The target was the filamentation induced by cAMP protein Fic, from Alphaproteobacteria.

Target sequence: MREHGEWEAWLDFFLTGVADTANQAFDAATRIVDLFKEDRERITTESDRAGSALRIYDLFQQNPFLTANQLVQKTGLSTPTVNAALADLERFGIVEEITGRKRGRVFSYRRYLAILSEGTDPLPTTA

Starting minibinder sequence: MLEALEPLAEVPDPEEARIALRVFRFRFDRRFVPPPDDDDDEDDEERAAIREVREIIEALFEAVDELA

The predicted pose of the binder on its target:
Amino acid sequence: MREHGEWEAWLDFFLTGVADTANQAFDAATRIVDLFKEDRERITTESDRAGSALRIYDLFQQNPFLTANQLVQKTGLSTPTVNAALADLERFGIVEEITGRKRGRVFSYRRYLAILSEGTDPLPTTA
Amino acid sequence: MLEALEPLAEVPDPEEARIALRVFRFRFDRRFVPPPDDDDDEDDEERAAIREVREIIEALFEAVDELA
């Protein structure tokens, strides 16, 4: 039954959840800006191939899950160049491979994904 | 509705505003799943409310991009 009282209760719950999500996103964005600044500075300072490493890193800022093939297609860099840049990002602890397969390897921007997904797990249940 | 989203609209830096909108969209999509459209008509208002928030967020993305 969708009477006025039930709709009003649902709407109150919904708008409260929206406001909480917006406030939490504001707080998370500050931490993400700091993360992006920290990681970009590390790549710029420590990578012998900072140009290509920064190009693929910028794509991970837009999408925290990417394959080597997607990086090749989106940048136009060669596969060996992309793989070397990925190896640098892995060495710096910025990305990690999450698949373990020989082909279709998926890489994740670990710290960025962790911030994005805070509080969105169904429930961190122990039972 | 617009009042609930004000924290996202009040971010002063365009890059930080864009990041906040990405975080909001990511989390909102996972927290608020619209009812299946093959349910009865009683869910139409809930589906519309969820859709309206998504539309506002996309408009905010466009506004931030035009200001940056």

All structures, and all gains, losses and ties in binding, were computed rather than measured.

In the first mutant, with F to Y at position 24 and F to N at position 26, the binder's predicted hold on the target was weaker. Both substitutions lay in helix 2. Y24 hydrogen-bonded to the backbone of target V18 and reached target A25, but N26 only grazed target L116 and no longer rested on target S117. Lost packing, or a hydroxyl in a largely nonpolar site, may have outweighed the new bond. The starting design remained the current lead.

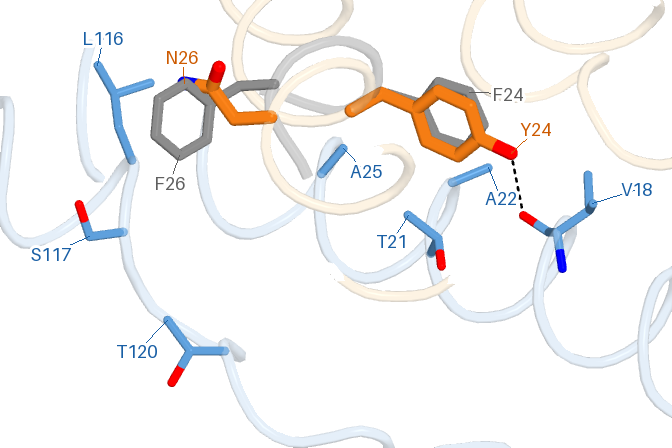
F to Y at position 24 and F to N at position 26 near target V18, A25 and L116, with old side chains gray, new ones orange and target residues blue. Each close-up shows one of several predicted models, with close polar atoms joined by dashes; some don't hold up in repeat predictions, and the text doesn't count them.

The mutant with I to V at position 19 and E to M at position 46, set against the current lead, was predicted to bind about equally and was not kept. In helix 2, V19 still met target A29, I32 and F36 and added target V33. In helix 3, M46 stayed against target W10 but gave up the salt bridge to target R2, suggesting that this charge pair was dispensable.

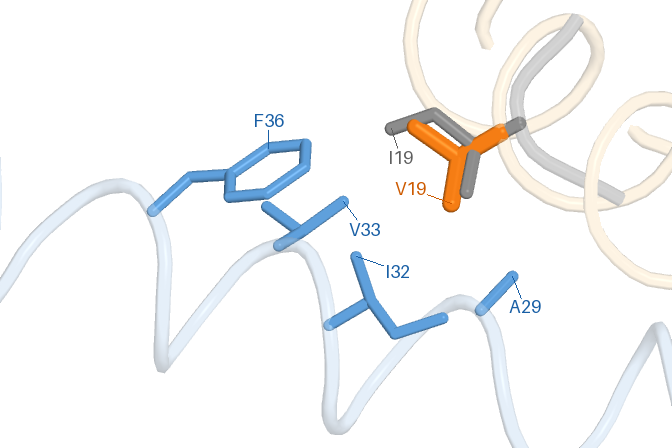
I to V at position 19, with target A29, I32, V33 and F36.

Binding after F to L at position 32 and E to L at position 46 was predicted to be greatly reduced. L32, in the loop after helix 2, kept target F14 but lost target G17. L46 lay against target W10 and F14, while both its salt bridge and binder E42's backbone hydrogen bond to target R2 disappeared. Since losing that bridge had been tolerated, suspicion fell on the missing ring at 32 or the branched shape of L46.

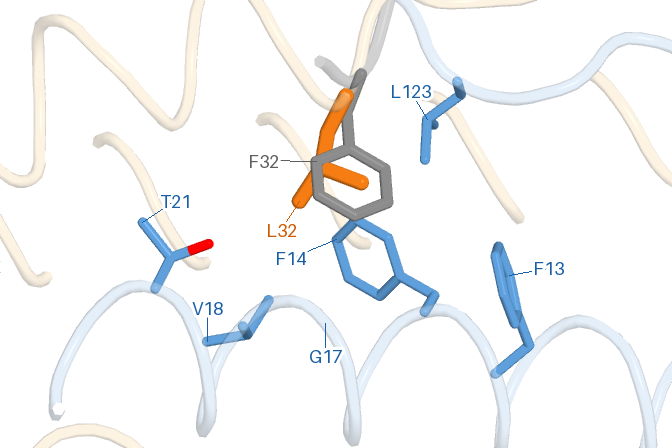
F to L at position 32, with target F14, G17 and V18.

The computed outcome of F to H at position 26 with E to M at position 46 was a complex of about unchanged stability, and the current lead stood. H26 lost target S117 but, unlike asparagine, stayed against target L116, so a polar ring seemed sufficient there. M46 touched target R2 and W10 without a salt bridge.

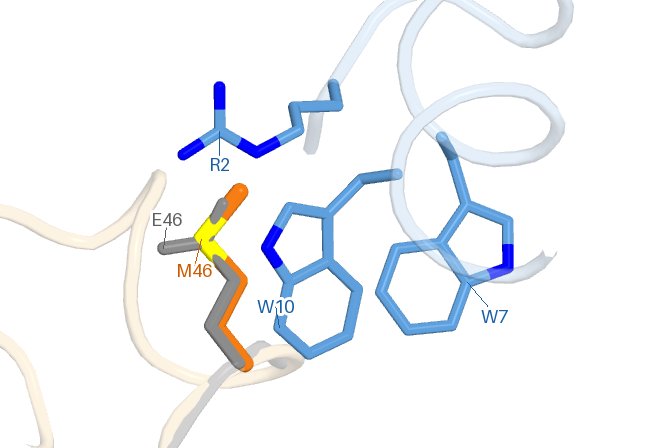
E to M at position 46, with target R2, W7 and W10.

Modeled next were I to Y at position 19 and F to M at position 28, both in helix 2, which appeared to impair binding. Each residue kept its partners, with Y19 adding target V33 and M28 adding target T21. However, binder M1, L5 and P7 lost contact with target F14, V18 and A22, respectively. The local gains may have come at the cost of unseating the binder's N-terminal segment.

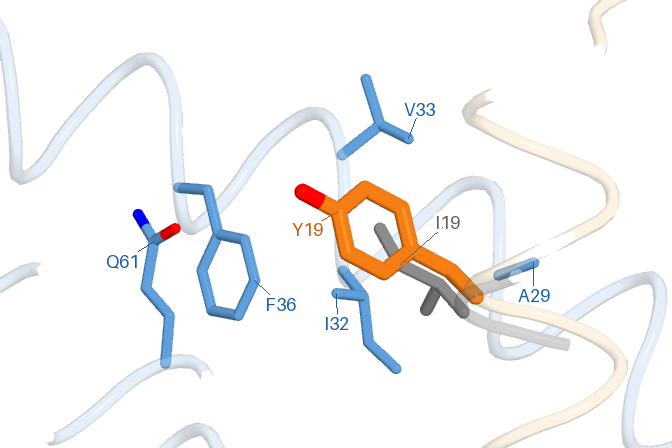
I to Y at position 19, with target A29, I32, V33 and F36.

In the mutant with F to H at position 26 and F to L at position 28, the modeled hold on the target was weaker. L28 retained target V18 but no longer reached target F14, and binder M1, A4 and L5 lost contacts on the same patch. Because H26 had been tolerated earlier and still met target L116, removal of the ring at 28 was the likelier cause.

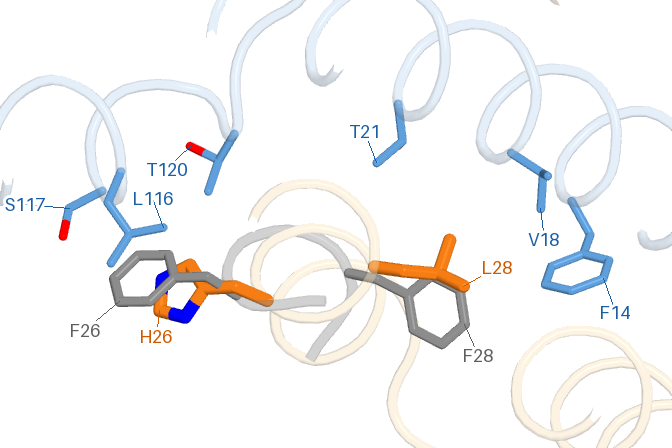
F to H at position 26 and F to L at position 28, with target F14, V18 and L116.

The mutant with E to D at position 46 and I to A at position 50 was predicted to be a far weaker binder than the current lead. Both substitutions shortened helix 3 side chains. D46 kept target W10 but lost the salt bridge to target R2, and A50 made no lasting contact where isoleucine had covered target F14. A gap beside that aromatic ring plausibly contributed, although neither substitution was tested alone.

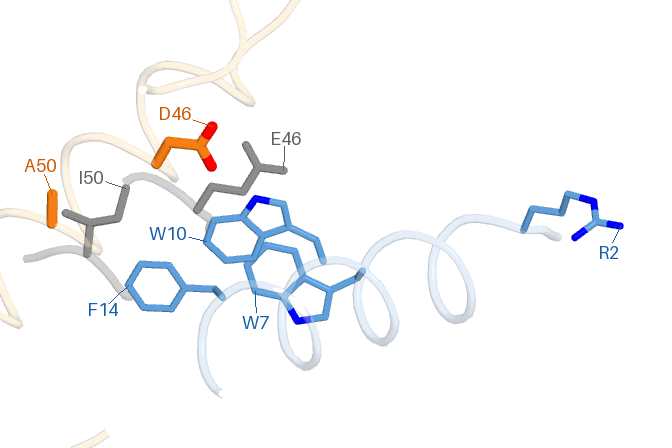
E to D at position 46 and I to A at position 50, with target R2, W10 and F14.

Predicted binding after R to M at position 22 and F to L at position 32 was reduced. Position 22, in helix 2, only skimmed target Q61, Q62 and Y112 with either side chain. L32 preserved the contacts with target F14 and G17 and added target V18, so the contacts did not explain the decline.

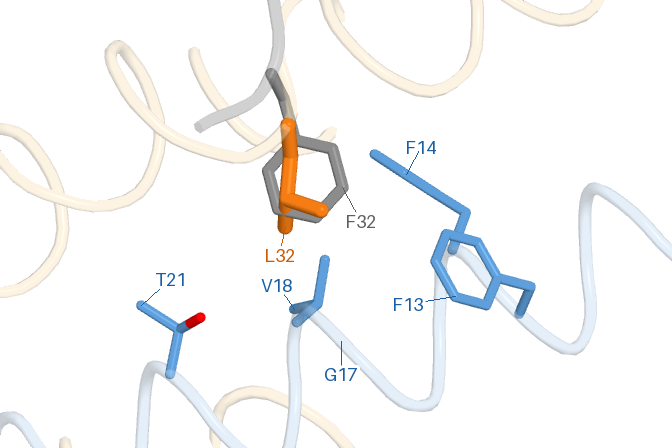
F to L at position 32, with target F14, G17 and V18.

The outcome of F to Y at position 24 with R to F at position 31 was a strongly destabilized complex in the model. Y24 again bonded to the backbone of target V18. Binder R31, a loop residue, had hydrogen-bonded to target T21, Q24 and the G119 backbone, whereas F31 merely brushed target F13. A phenyl ring cannot replace those bonds, and their loss probably added to any penalty from Y24.

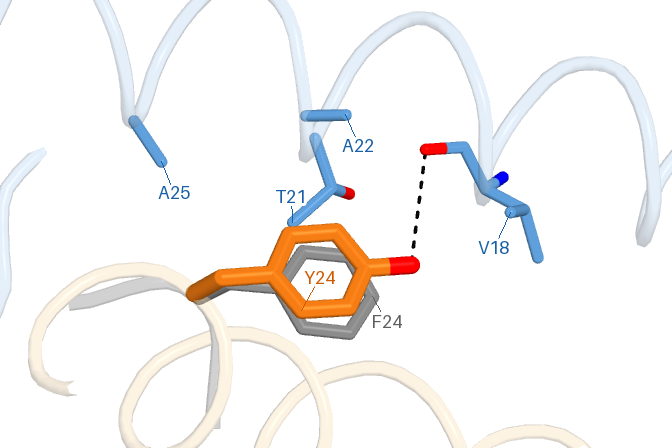
F to Y at position 24, with target V18, T21, A22 and A25.

When E to L at position 45 and A to F at position 49 were modeled, binding appeared largely unaffected, and neither was adopted. In helix 3, L45 lay on target W7 as glutamate had, and F49 added target L11 to alanine's contacts with target W10 and F14. This surface seemed to have room for nonpolar bulk without rewarding it.

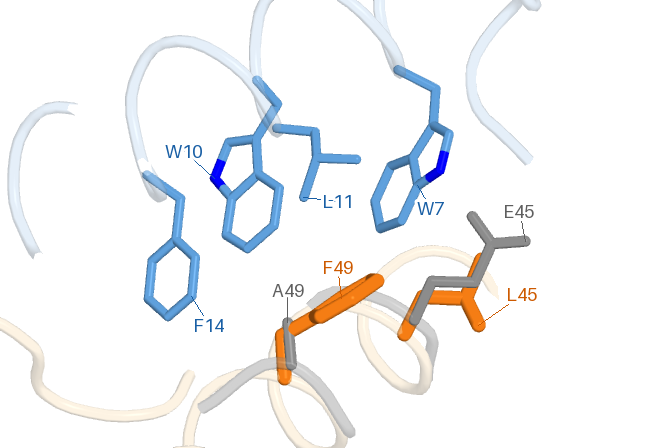
A to F at position 49 and E to L at position 45, with target W7, W10, L11 and F14.

In the mutant with V to A at position 11 and F to M at position 28, the binder's computed hold was weaker. A11, in the loop after helix 1, scarcely reached target F26, on which valine had rested. M28 again added target T21, while binder M1, A4 and L5 lost contacts with target F14 or V18. This recurring loss suggested that binder F28 helped to seat the N-terminal segment.

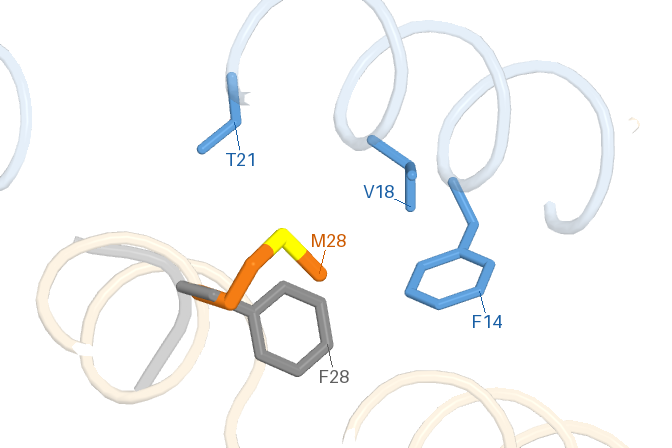
F to M at position 28, with target F14, V18 and T21.

The mutant with R to K at position 27 and F to L at position 28, compared with the current lead, was a weaker predicted binder. In helix 2, K27 kept the hydrogen bonds to the backbone of target I115 and L116, but exchanged the salt bridge with target E118 for a backbone bond. L28 lost target F14, and binder M1, L5 and P7 lost packing. The resemblance to other position 28 mutants left the effect of lysine uncertain.

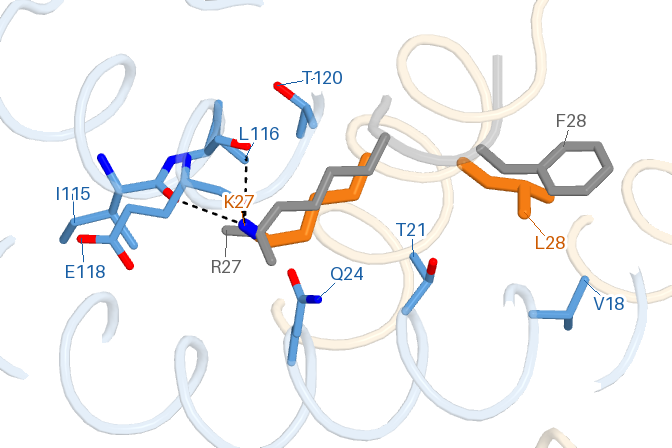
R to K at position 27 and F to L at position 28, with target V18, I115, L116 and E118.

Binding after E to L at position 16 and F to H at position 26 was predicted to improve, and this mutant became the current lead. In helix 2, E16 had touched target A29 and V33 and hydrogen-bonded to target T30. L16 instead nestled against target F26, A29 and T30, a mostly nonpolar patch likely to suit leucine better than a carboxylate. H26 kept target L116, and binder R22 gained a hydrogen bond to the backbone of target Q61. L16 was the likelier contributor, as earlier H26 mutants had shown no gain, but it was not tested alone.

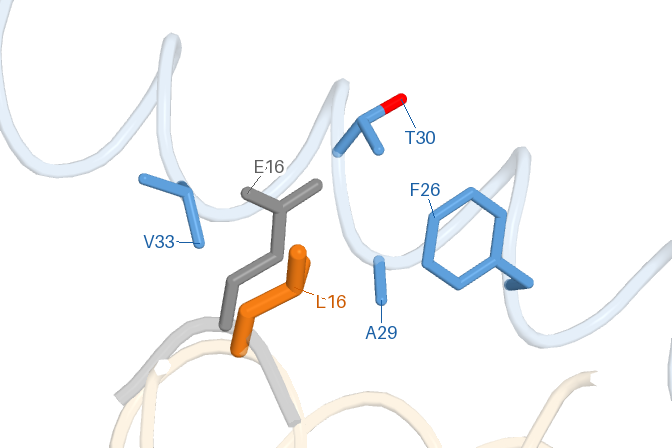
E to L at position 16, with target F26, A29, T30 and V33.

Substituting A to P at position 4 and E to P at position 42 left the modeled complex about as stable as before, and the prolines were not carried forward. P4, in helix 1, added target L15 to its contacts with target V18 and A19. P42, in helix 3, lost target R2, and binder M1 lost target F14. These small changes may have offset one another.

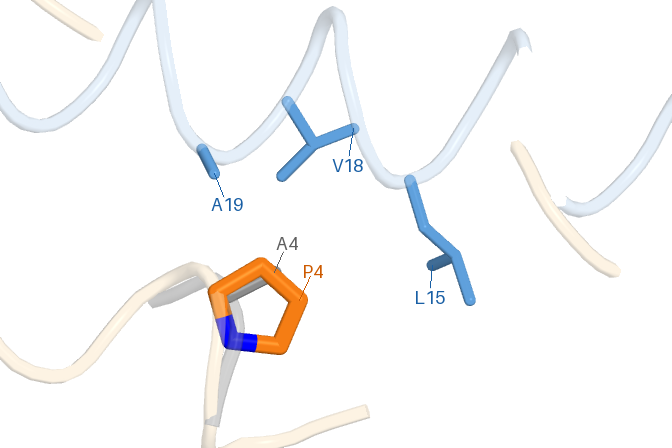
A to P at position 4, with target L15, V18 and A19.

Modeling R to E at position 30 with F to L at position 32 indicated impaired binding. E30, at the end of helix 2, still touched target T120, while L32 traded target F14 for target V18. Binder R31 lost its hydrogen bond to target T21, and the salt bridge to target R2 moved from binder E46 to E45. Leucine at 32 had now accompanied declines with three different partners, suggesting that this loop preferred phenylalanine.

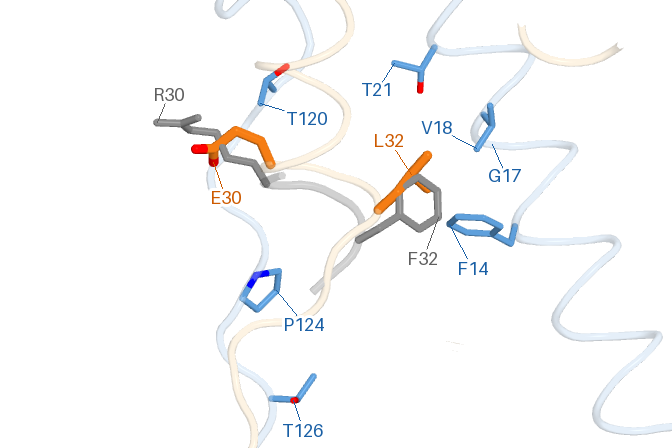
F to L at position 32 and R to E at position 30, with target F14, G17, V18 and T120.

In the mutant with E to K at position 45 and E to M at position 46, the predicted hold on the target was stronger, making it the current lead. K45 stayed on target W7, and M46 gave up the salt bridge to target R2 while contacting both target W7 and W10. Lysine and methionine can each lie favorably against tryptophan, and removing two carboxylates may have eased repulsion near target E3 and E6. Earlier M46 mutants had been neutral, so the gain may have depended on K45 or on the combination.

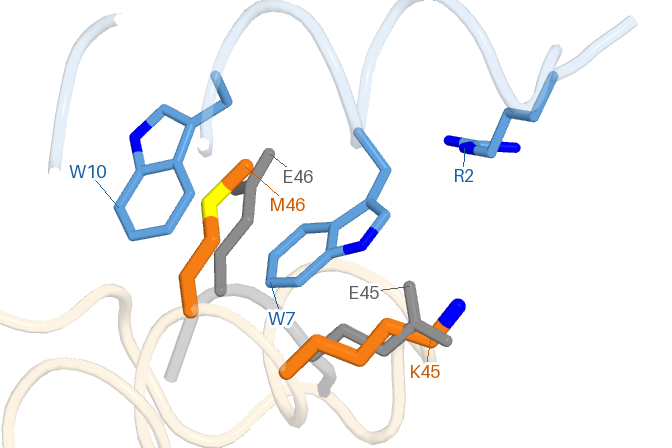
E to M at position 46 and E to K at position 45, with target R2, W7 and W10.

The mutant with M to D at position 1 and I to V at position 19 was expected to bind more weakly than the current lead. The N-terminal methionine had covered target F14 and L15, whereas D1 found no stable partner. V19 exchanged target F36 for target V33, and binder H26 lost a hydrogen bond to target S117. Since V19 had been tolerated before, a charge in place of nonpolar M1 was the more probable cause.

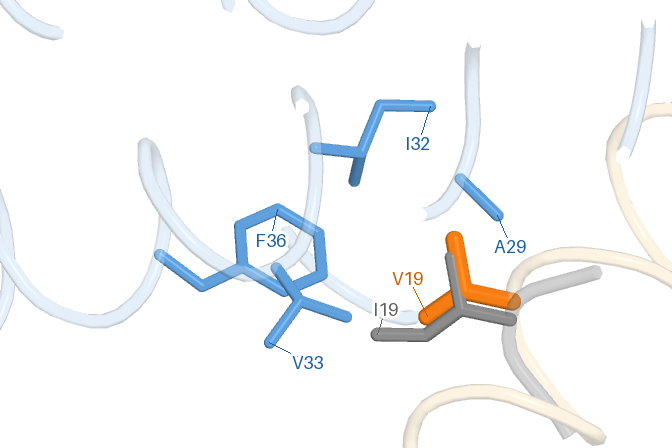
I to V at position 19, with target A29, I32, V33 and F36.

Computed binding after L to E at position 8 and K to E at position 45 was reduced. E8 lost leucine's contact with target A22, and its helix 1 neighbors A4 and L5 lost their packing on the target V18 and A19 patch. E45 kept target W7 and formed a salt bridge with target R2. Loosening of helix 1, loss of the lysine, or both could have outweighed that bridge.

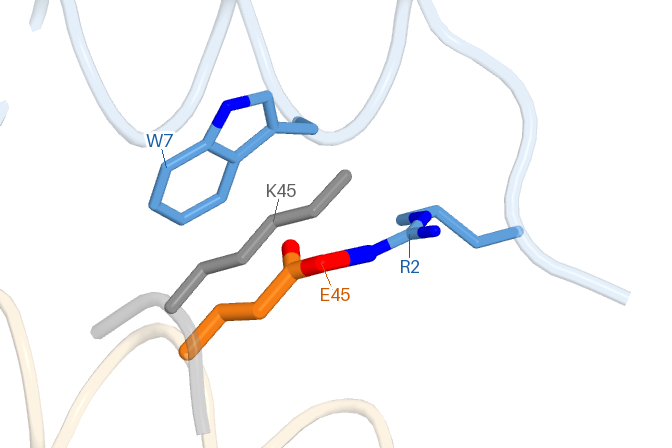
K to E at position 45, with target R2 and W7.

The predicted outcome of I to Y at position 19 with K to Y at position 45 was a less stable complex. Y19 met target A29, I32 and F36, as isoleucine had, and Y45 touched target W10 as well as target W7. These contacts offered no clear explanation, although both mutants containing Y19 had fared worse.

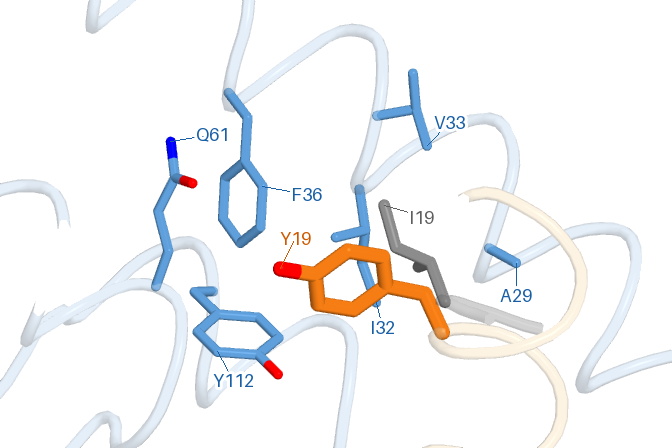
I to Y at position 19, with target A29, I32, V33 and F36.

The best design overall carried E to L at position 16, F to H at position 26, E to K at position 45 and E to M at position 46. It was predicted to bind far better than the starting design, with a confidently modeled interface.

Final sequence: MLEALEPLAEVPDPELARIALRVFRHRFDRRFVPPPDDDDDEDDKMRAAIREVREIIEALFEAVDELA

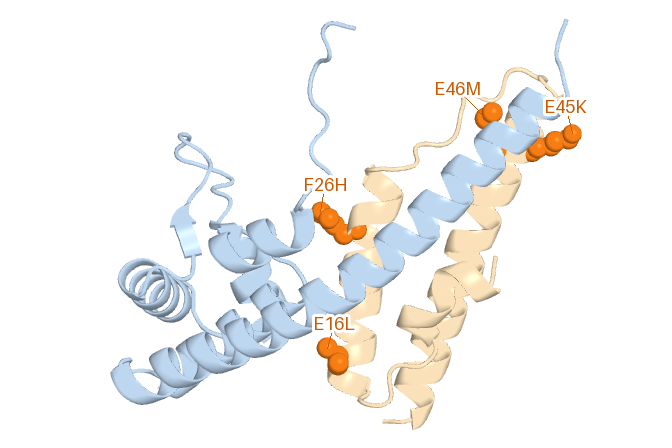
The final complex, with the target pale blue, the binder pale orange and side chains that differ from the start as orange spheres.

Taken together, and allowing that substitutions were always paired, the predictions favored broad nonpolar coverage of the target's helical surface from W7 to F36. Binder F24, F28 and F32 formed its center around target F14 and V18, supported by binder M1, L5, L8, V11 and I50. Toward one end, the models favored leucine at 16 beside target F26 and a branched aliphatic residue at 19. At the other, they favored lysine at 45 with methionine at 46 against the target tryptophans, over glutamates at those positions. The preferred polar contacts came from binder R27, which engaged target E118 and the backbone of target I115 and L116, and from binder R31, which bonded to target T21. A ring at 26, either histidine or phenylalanine, covered target L116.

The predictions disfavored mutants with leucine or methionine at 28, leucine at 32, tyrosine at 19 or 24, phenylalanine at 31, alanine at 11 or 50, or an acidic residue at 1 or 8. They generally favored keeping the aromatic center and helix 1 seated over gaining an extra contact elsewhere.